Engineer: The target is UPF0102 protein ENL50_10965 from a Deltaproteobacteria bacterium: MFFKQKLGEKGEKLARGYLRKKGYRILEERYRTRFGELDLICREGKTIIFVEVRARKLEDGIKVEESIRDRKIEHLVKSAQVWLGRKRLKGFKLRFDLISVNFAIHPPELVHYPGWIQSHLDL

The starting nanobody, numbered sequentially along its chain, is: QVQLQESGGGLVEAGGSLRLSCLGSGLVSFLILMGWFRQAPGKEREFVASILWVVGAANYADSVKGRFTISRDNAKNTVYLQMSSLKPEDTAVYYCAGSGGRGGTVWGQGTQVTVSS

The predicted pose of the binder on its target:
């Protein structure tokens, strides 16, 4: 059993609760594609939001802005297209969000970064 | 950053056909959605068609469905709009747009399509 997997599961659980409180509807969890896995897929009104969840435990208290590597972004956007192609949505905008959860802080600190990738184009 | 260049606009008679092209350059590997919009004089820019860059799934505005076809050629970094059964109300400046995983939405400069009766 990997500690990283257990931490990721806890982080995703907290992220789901947070997103539901903000009024997002959770559509998918851990959606697998040939390009990778999408952590959460949500809807808010006419916007589809793909949420990447990063969970960590840094006991020394160092906060480092986590940037998503180019390769990970390529996999996320390709995986999103698989889901979108199957749903055939019309009139929806797209957004990618990041949620960072730090378990070294009690209670865990959750930071939501909405819209680091946005599309002004409708499906 | 992606840059877009449209071509293929012009004057065509009603009932005719025209093919628009949109050549992309730059960081195309991050593209999610490519699309065509149009703006007639005195009107707001309106959606025409879109395509998911990697998987090729397409959507159309009701006003063009069955007459226009969007497609892409990933090897040439190009998106096409094949327009058939053109009507005077299709007269507009057509814009290519792209959106992806890095950077915002980008627009081309536009290409004029004029459909005469």
């Amino acid at each position: 059993m990997f500690f990283k997997q257990k931490l990721g599961e806890k982080g995703e659980k907290l992220a789901r609760g947070y997103l539901r409180k903000k009024g997002y509807r959770i559509l998918e969890e851990r959606y697998r594609t040939r390009f990778g896995e999408l952590d959460l897929i949500c809807r808010e009104g006419k916007t589809i939001i793909f949420v990447e969840v990063r969970a960590r435990k840094l006991e020394d208290g160092i906060k480092v802005e986590e940037s998503i590597r180019d390769r990970k972004i390529e996999h996320l956007v390709k995986s999103a297209q698989v889901w979108l192609g199957r749903k055939r949505l019309k009139g929806f905008k797209l957004r990618f969000d990041l949620i960072s959860v730090n378990f070294a802080i009690h209670p865990p600190e959750l930071v939501h970064y909405p819209g680091w990738i946005q599309s002004h184009l409708d499906l | 950053q992606v840059q877009l260049q449209e071509s293929g606009g012009g004057l065509v008679e009603a009932g005719g056909s025209l093919r628009l092209s949109c050549l992309g350059s730059g960081l195309v590997s991050f593209l999610i959605l490519m699309g065509w919009f149009r703006q007639a004089p005195g009107k707001e820019r309106e959606f025409v068609a879109s395509i998911l860059w990697v998987v090729g799934a397409a959507n159309y505005a009701d006003s063009v469905k069955g007459r226009f076809t969007i497609s892409r050629d990933n090897a040439k970094n190009t998106v096409y709009l094949q327009m058939s059964s053109l009507k005077p109300e299709d007269t507009a400046v057509y814009y290519c747009a792209g959106s992806g995983g890095r950077g915002g939405t980008v627009w081309g400069q536009g290409t004029q399509v004029t459909v005469s009766s």

Analyst: All structures here are computer models, and the effects on binding are predicted from them, not measured.

Engineer: In the binder's CDR1, F30 rests on target D70, I73 and E74. W53 in CDR2 makes a backbone hydrogen bond to target Q81, and G101 in CDR3 grazes target V77 and I117. What does F30->W/W53->L/G101->I do to binding?

Analyst: It greatly weakens predicted binding. No reliable pose emerges. Extra bulk at 30 or 101 may crowd the target helix, but no single replacement can be blamed.

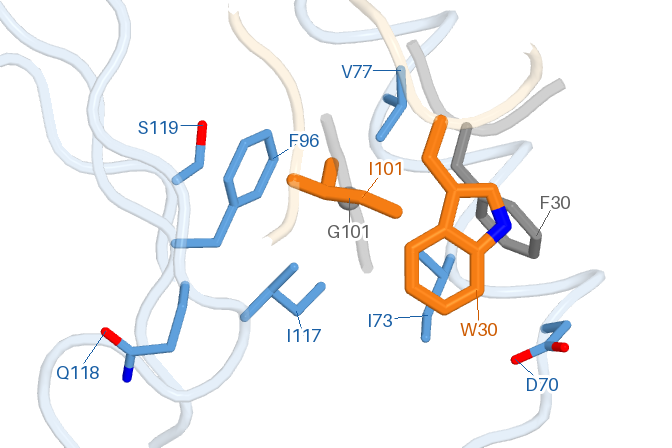
G101->I and F30->W near target D70, I73, V77 and I117, with old side chains gray, new ones orange and target residues blue. Here and below, any dashes link polar atoms that lie close in one sampled model; a bond that most other predictions lack is treated as absent in the text.

Engineer: Binder S29 in CDR1 hydrogen-bonds to target E74. I only have budget for variants that improve binding. Does S29->K qualify?

Analyst: It qualifies; predicted binding goes up, making this the incumbent. The lysine lies against E74, and binder S99 gains a hydrogen bond to the target's H120 backbone. A positive charge probably suits this acidic patch.

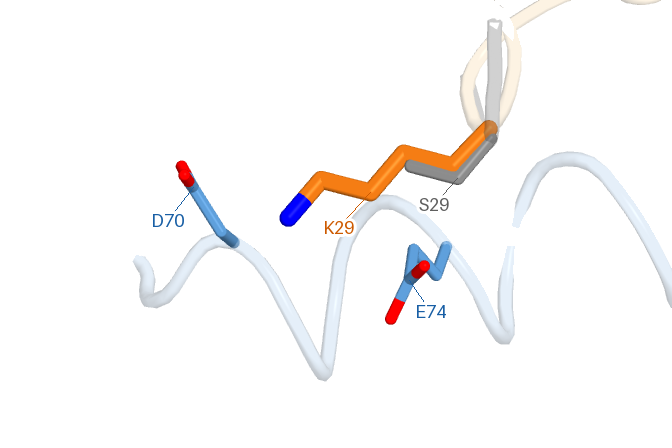
S29->K beside target D70 and E74.

Engineer: In CDR2, L52 touches target L84, while V54 touches target F35 and Q81. In CDR3, S99 hydrogen-bonds to target S119 and H120. Does L52->S/V54->L/S99->Y make the association less stable?

Analyst: Yes, the modelled association becomes far less stable, with no dependable pose. Serine may give up hydrophobic contact, or tyrosine may not fit where a small polar residue sat.

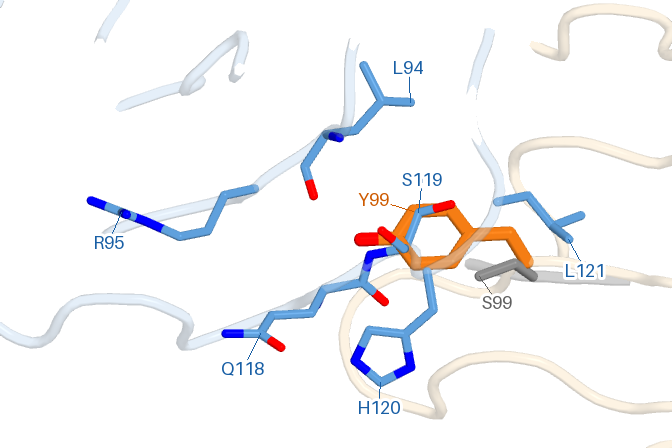
S99->Y, laid onto the earlier pose, near target S119, H120 and L121.

Engineer: Binder G101 only brushes target V77, I117 and Q118. What does G101->P do to binding?

Analyst: It weakens predicted binding. Proline settles against target I73, V77 and I117, but binder T105 loses its packing on target L121. The loop may need glycine's small size or flexibility more than added contact.

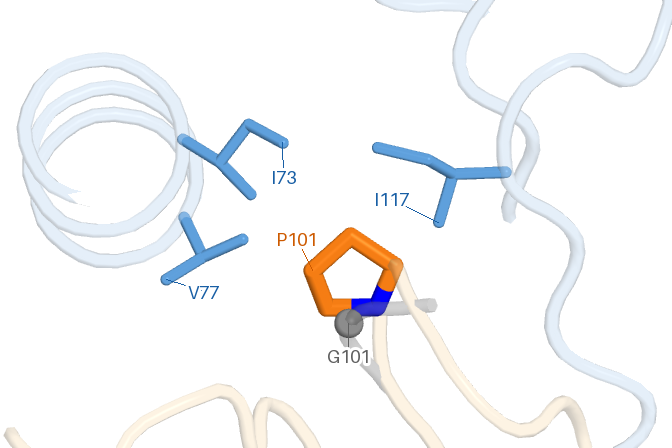
G101->P with target I73, V77 and I117.

Engineer: In CDR2, S50 scarcely reaches target D122 and L123, and A57 grazes target G85. In the incumbent's CDR3, T105 touches target L121. Does S50->Y/A57->S/T105->D earn a place in my budget?

Analyst: It does; computed binding goes up, and all three replacements carry forward. Y50 hydrogen-bonds to the target's L89 backbone and lies against target F92 and L123. S57 still only grazes G85. D105 hydrogen-bonds to target S119 and the backbone of H120 and L121. Binder framework residue F47 also reaches L123, though some contacts elsewhere lapse. The aromatic ring and the aspartate's bonds are both plausible contributors, but their effects aren't separated.

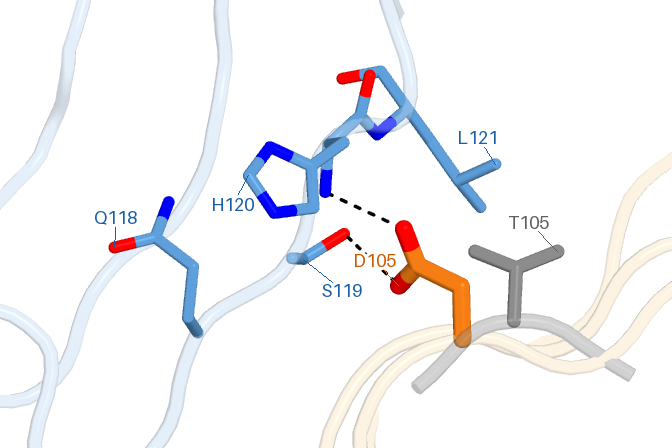
T105->D with target Q118, S119, H120 and L121.

Engineer: Binder D105 now holds that target stretch from S119 to L121. Does D105->H make the association less stable?

Analyst: Yes, predicted stability falls sharply. Histidine merely brushes target Q118, and binder A97 and W107 lose target L121. A compact carboxylate probably accepts hydrogen bonds here in a way the bulkier ring cannot.

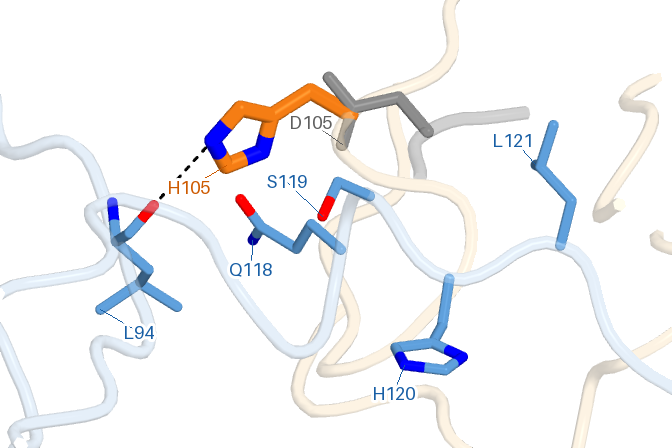
D105->H near target Q118, S119, H120 and L121.

Engineer: Binder Y50 contacts target L89, F92 and L123, binder L52 meets target Q81 and L84, and binder D105 bonds to the target's S119 stretch. What does Y50->E/L52->D/D105->G do to binding?

Analyst: It severely weakens binding in the prediction, leaving no trustworthy pose. Placing acids against largely hydrophobic surface while removing the aspartate's hydrogen bonds is a likely combined cause.

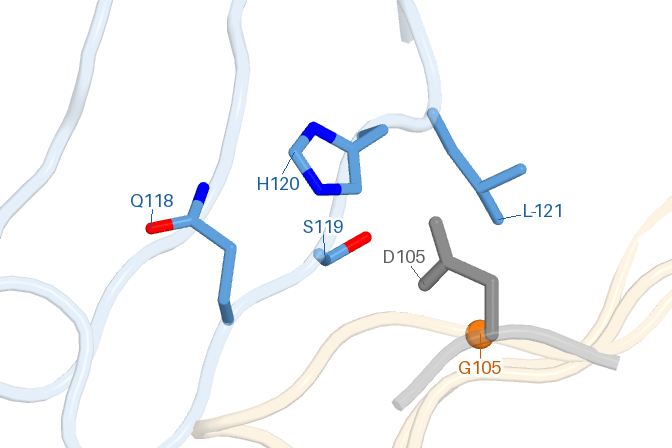
D105->G, laid onto the earlier pose, beside target Q118 through L121.

Engineer: In CDR1, L31 makes a backbone hydrogen bond to target Q81, and L33 shares target L123 with binder Y50. Does L31->S/L33->N/Y50->W qualify as an improvement?

Analyst: It doesn't; expected binding goes far down, and the binder can't be placed with confidence. Losing the leucines may unsettle CDR1, or tryptophan may overfill the tyrosine's site.

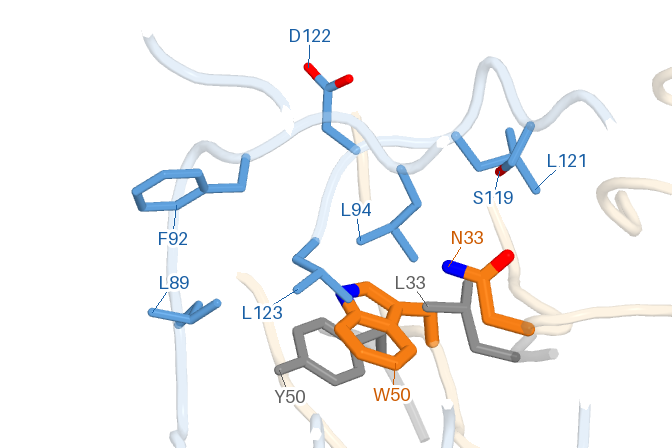
Y50->W and L33->N near target L89, F92, L121 and L123.

Engineer: In the incumbent, K29 now forms a salt bridge with target E74. Does K29->R make the association less stable?

Analyst: No, predicted stability is about the same, so lysine stays. Arginine keeps the salt bridge and leans on E74, suggesting that either positive side chain serves.

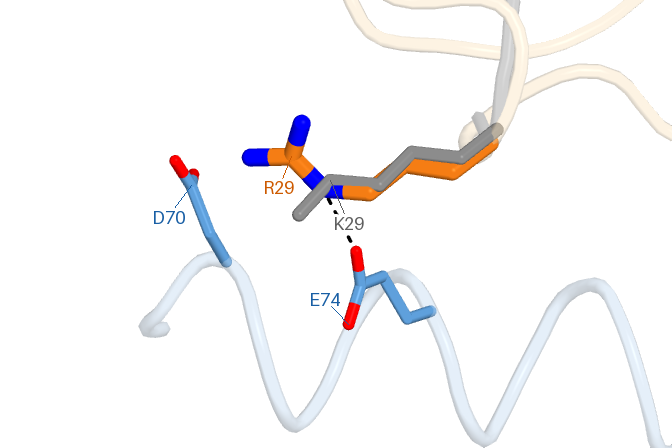
K29->R beside target D70 and E74.

Engineer: Binder G100 in CDR3 lightly touches target I117 and S119. What does G100->T do to binding?

Analyst: It strengthens predicted binding, and this variant becomes the incumbent. Threonine itself only grazes I117. Binder V54 regains contact with target F35, while the K29 salt bridge and some packing elsewhere disappear. The contacts don't explain the gain; perhaps threonine restrains the loop in a useful shape.

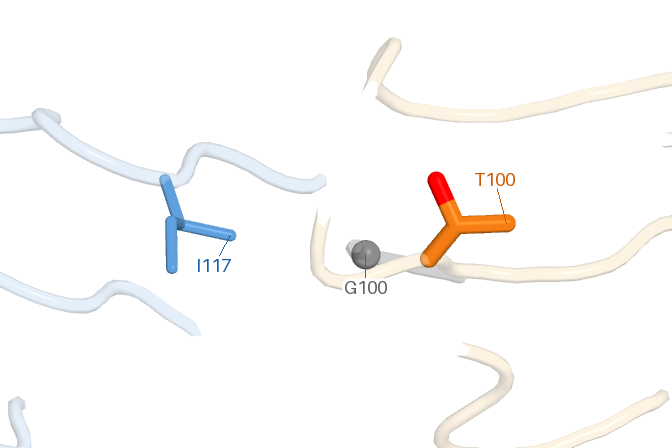
G100->T with target I117.

Engineer: Binder L52 sits against Q81 and L84 on the target helix. Is L52->H worth my budget?

Analyst: It isn't; modelled binding drops steeply, with no convincing pose. A flat, more polar ring probably can't reproduce leucine's hydrophobic fit.

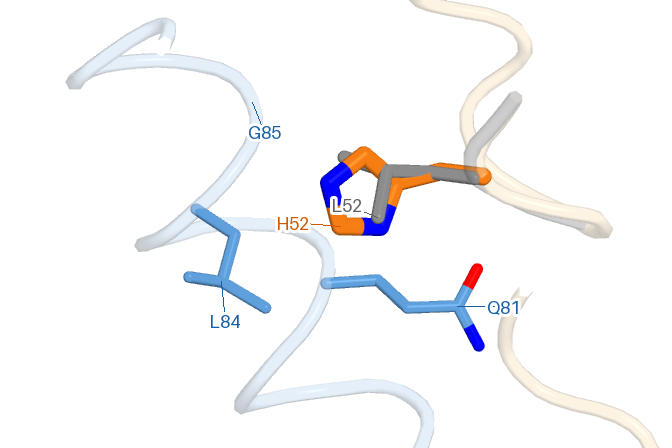
L52->H, laid onto the earlier pose, near target Q81, L84 and G85.

Engineer: Binder N59 in CDR2 hydrogen-bonds to the backbone of target R88 and L89 and touches target K90. Does N59->Q destabilize the association?

Analyst: No, computed stability hardly changes, and asparagine stays. Glutamine gives up those bonds but rests against R88 and K90, which may compensate.

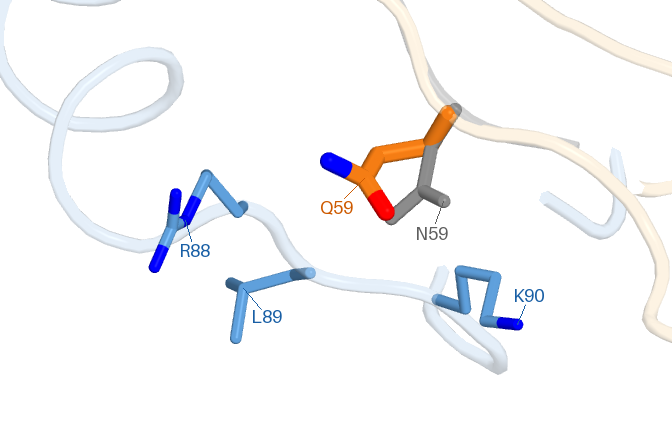
N59->Q with target R88, L89 and K90.

Engineer: Back at binder L52, against target Q81 and L84, what does L52->Q do to binding?

Analyst: It greatly weakens predicted binding, and no clear pose results. Glutamine is close to leucine in size, so polarity is the likelier problem. That fits histidine too, and the combinations containing serine or aspartate here.

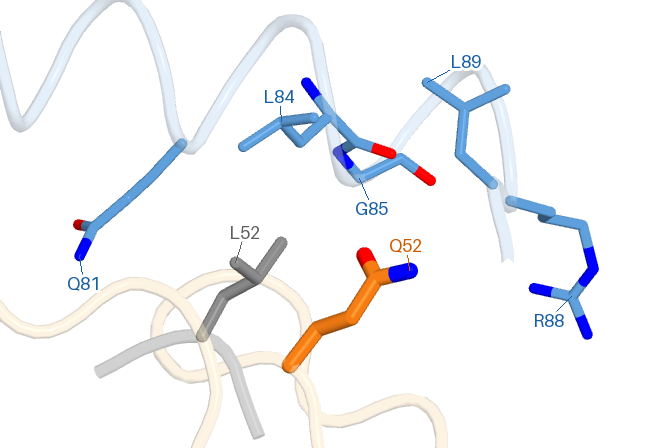
L52->Q near target Q81, L84, G85 and L89.

Engineer: Binder V54 touches target F35, K78 and Q81, with a backbone hydrogen bond to Q81. Does V54->E qualify for the budget?

Analyst: It doesn't; predicted binding is flat, so valine stays. Glutamate keeps the backbone bond and the contacts with F35 and K78. The nearby lysine may help accommodate its charge, although no salt bridge appears.

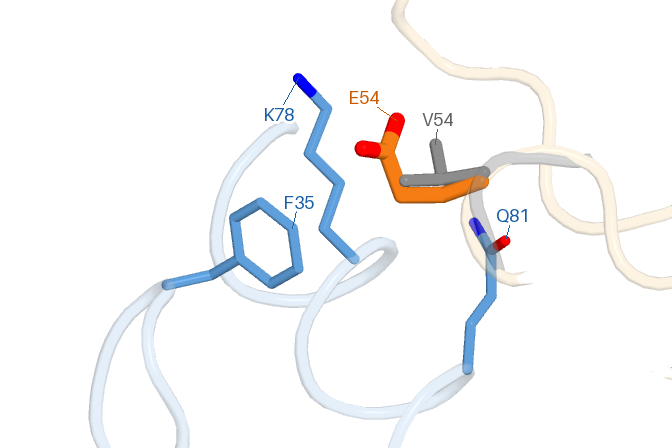
V54->E with target F35, K78 and Q81.

Engineer: Binder F30 lies across target D70, I73 and E74. Does F30->R make the association less stable?

Analyst: Yes, far less stable in the model. Arginine finds no lasting contact and the pose shifts, costing binder F47 its contact with target L123 and binder S99 its bond to target S119. Despite the nearby acids, this spot seems to want a phenyl ring against I73.

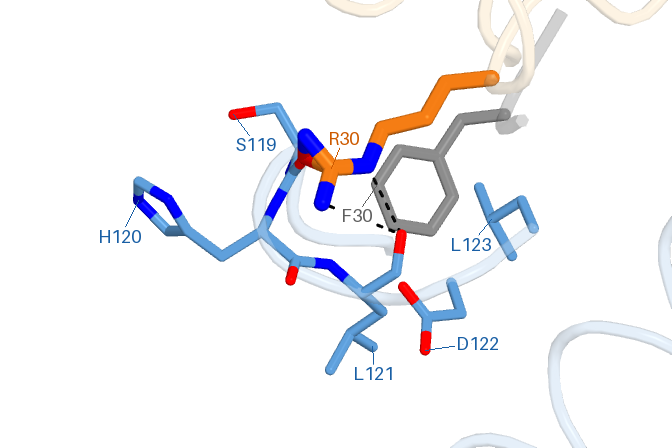
F30->R, with the old binder laid onto the new pose and target S119 through L123 drawn.

Engineer: In CDR1, I32 touches target V77 and F96 and makes a backbone bond to target Q81. Binder G101 grazes target I73, V77 and I117, and binder D105 bonds to target S119 and H120. What does I32->L/G101->F/D105->T do to binding?

Analyst: It weakens predicted binding by a wide margin. L32 keeps V77 and Q81 but loses F96, which F101 now touches along with I73, V77 and I117. T105 keeps the H120 backbone bond but loses S119. Any of these could matter, though every variant enlarging position 101 has fared worse.

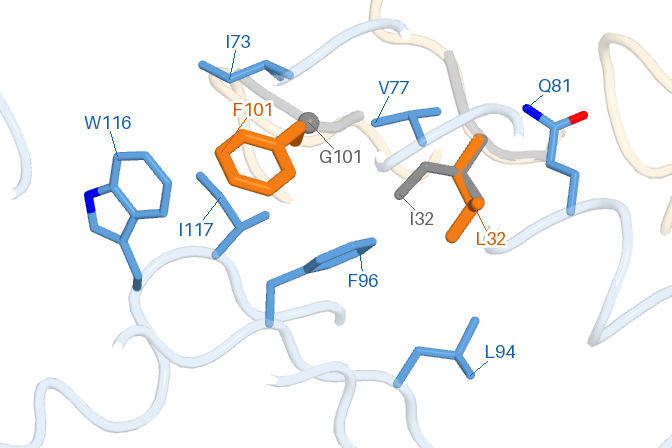
I32->L and G101->F near target I73, V77, Q81, F96 and I117.

Engineer: Binder Y50 engages target L89, F92 and L123, binder V54 meets target F35, K78 and Q81, and G104 in CDR3 skims target Q118. Does Y50->G/V54->K/G104->F merit my budget?

Analyst: It doesn't; expected binding falls heavily, with no credible pose. Removing the tyrosine ring, putting a positive charge near K78 and crowding CDR3 are all possible causes.

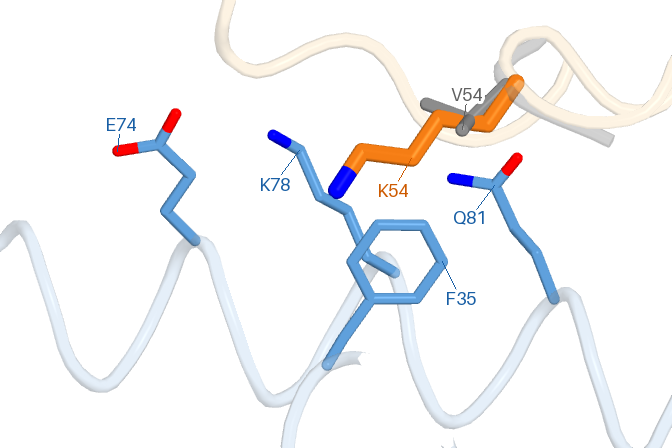
V54->K, laid onto the earlier pose, near target F35, E74, K78 and Q81.

Engineer: Which design is best overall?

Analyst: The incumbent, carrying S29->K/S50->Y/A57->S/G100->T/T105->D. It has a confidently modelled interface and is predicted to bind far better than the start: QVQLQESGGGLVEAGGSLRLSCLGSGLVKFLILMGWFRQAPGKEREFVAYILWVVGSANYADSVKGRFTISRDNAKNTVYLQMSSLKPEDTAVYYCAGSTGRGGDVWGQGTQVTVSS

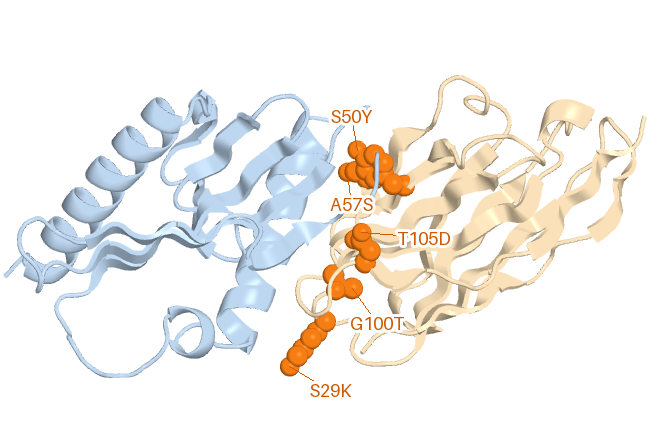
The final complex, with the target pale blue, the binder pale orange and side chains that differ from the start as orange spheres.

Engineer: What does this target want from a binder?

Analyst: The predictions favor hydrophobic side chains along the target helix: binder F30 on target I73, binder L52 on target L84 and, less certainly, binder I32 on target V77 and nearby F96. Backbone hydrogen bonds from CDR1 and CDR2 surround target Q81.

At the target's tail, they favor aspartate at binder 105, bonding to target S119 and H120, while binder F37, A97 and W107 cradle target L121. Tyrosine at binder 50 appears to suit target F92 and L123, though it is never changed alone. They also favor a positive residue at binder 29 near target E74, and threonine over glycine at binder 100.

Binder position 54 tolerates glutamate, and 59 tolerates glutamine. The predictions argue against polar residues at 52, arginine at 30, histidine at 105 and probably anything larger than glycine at 101, even when it adds contacts.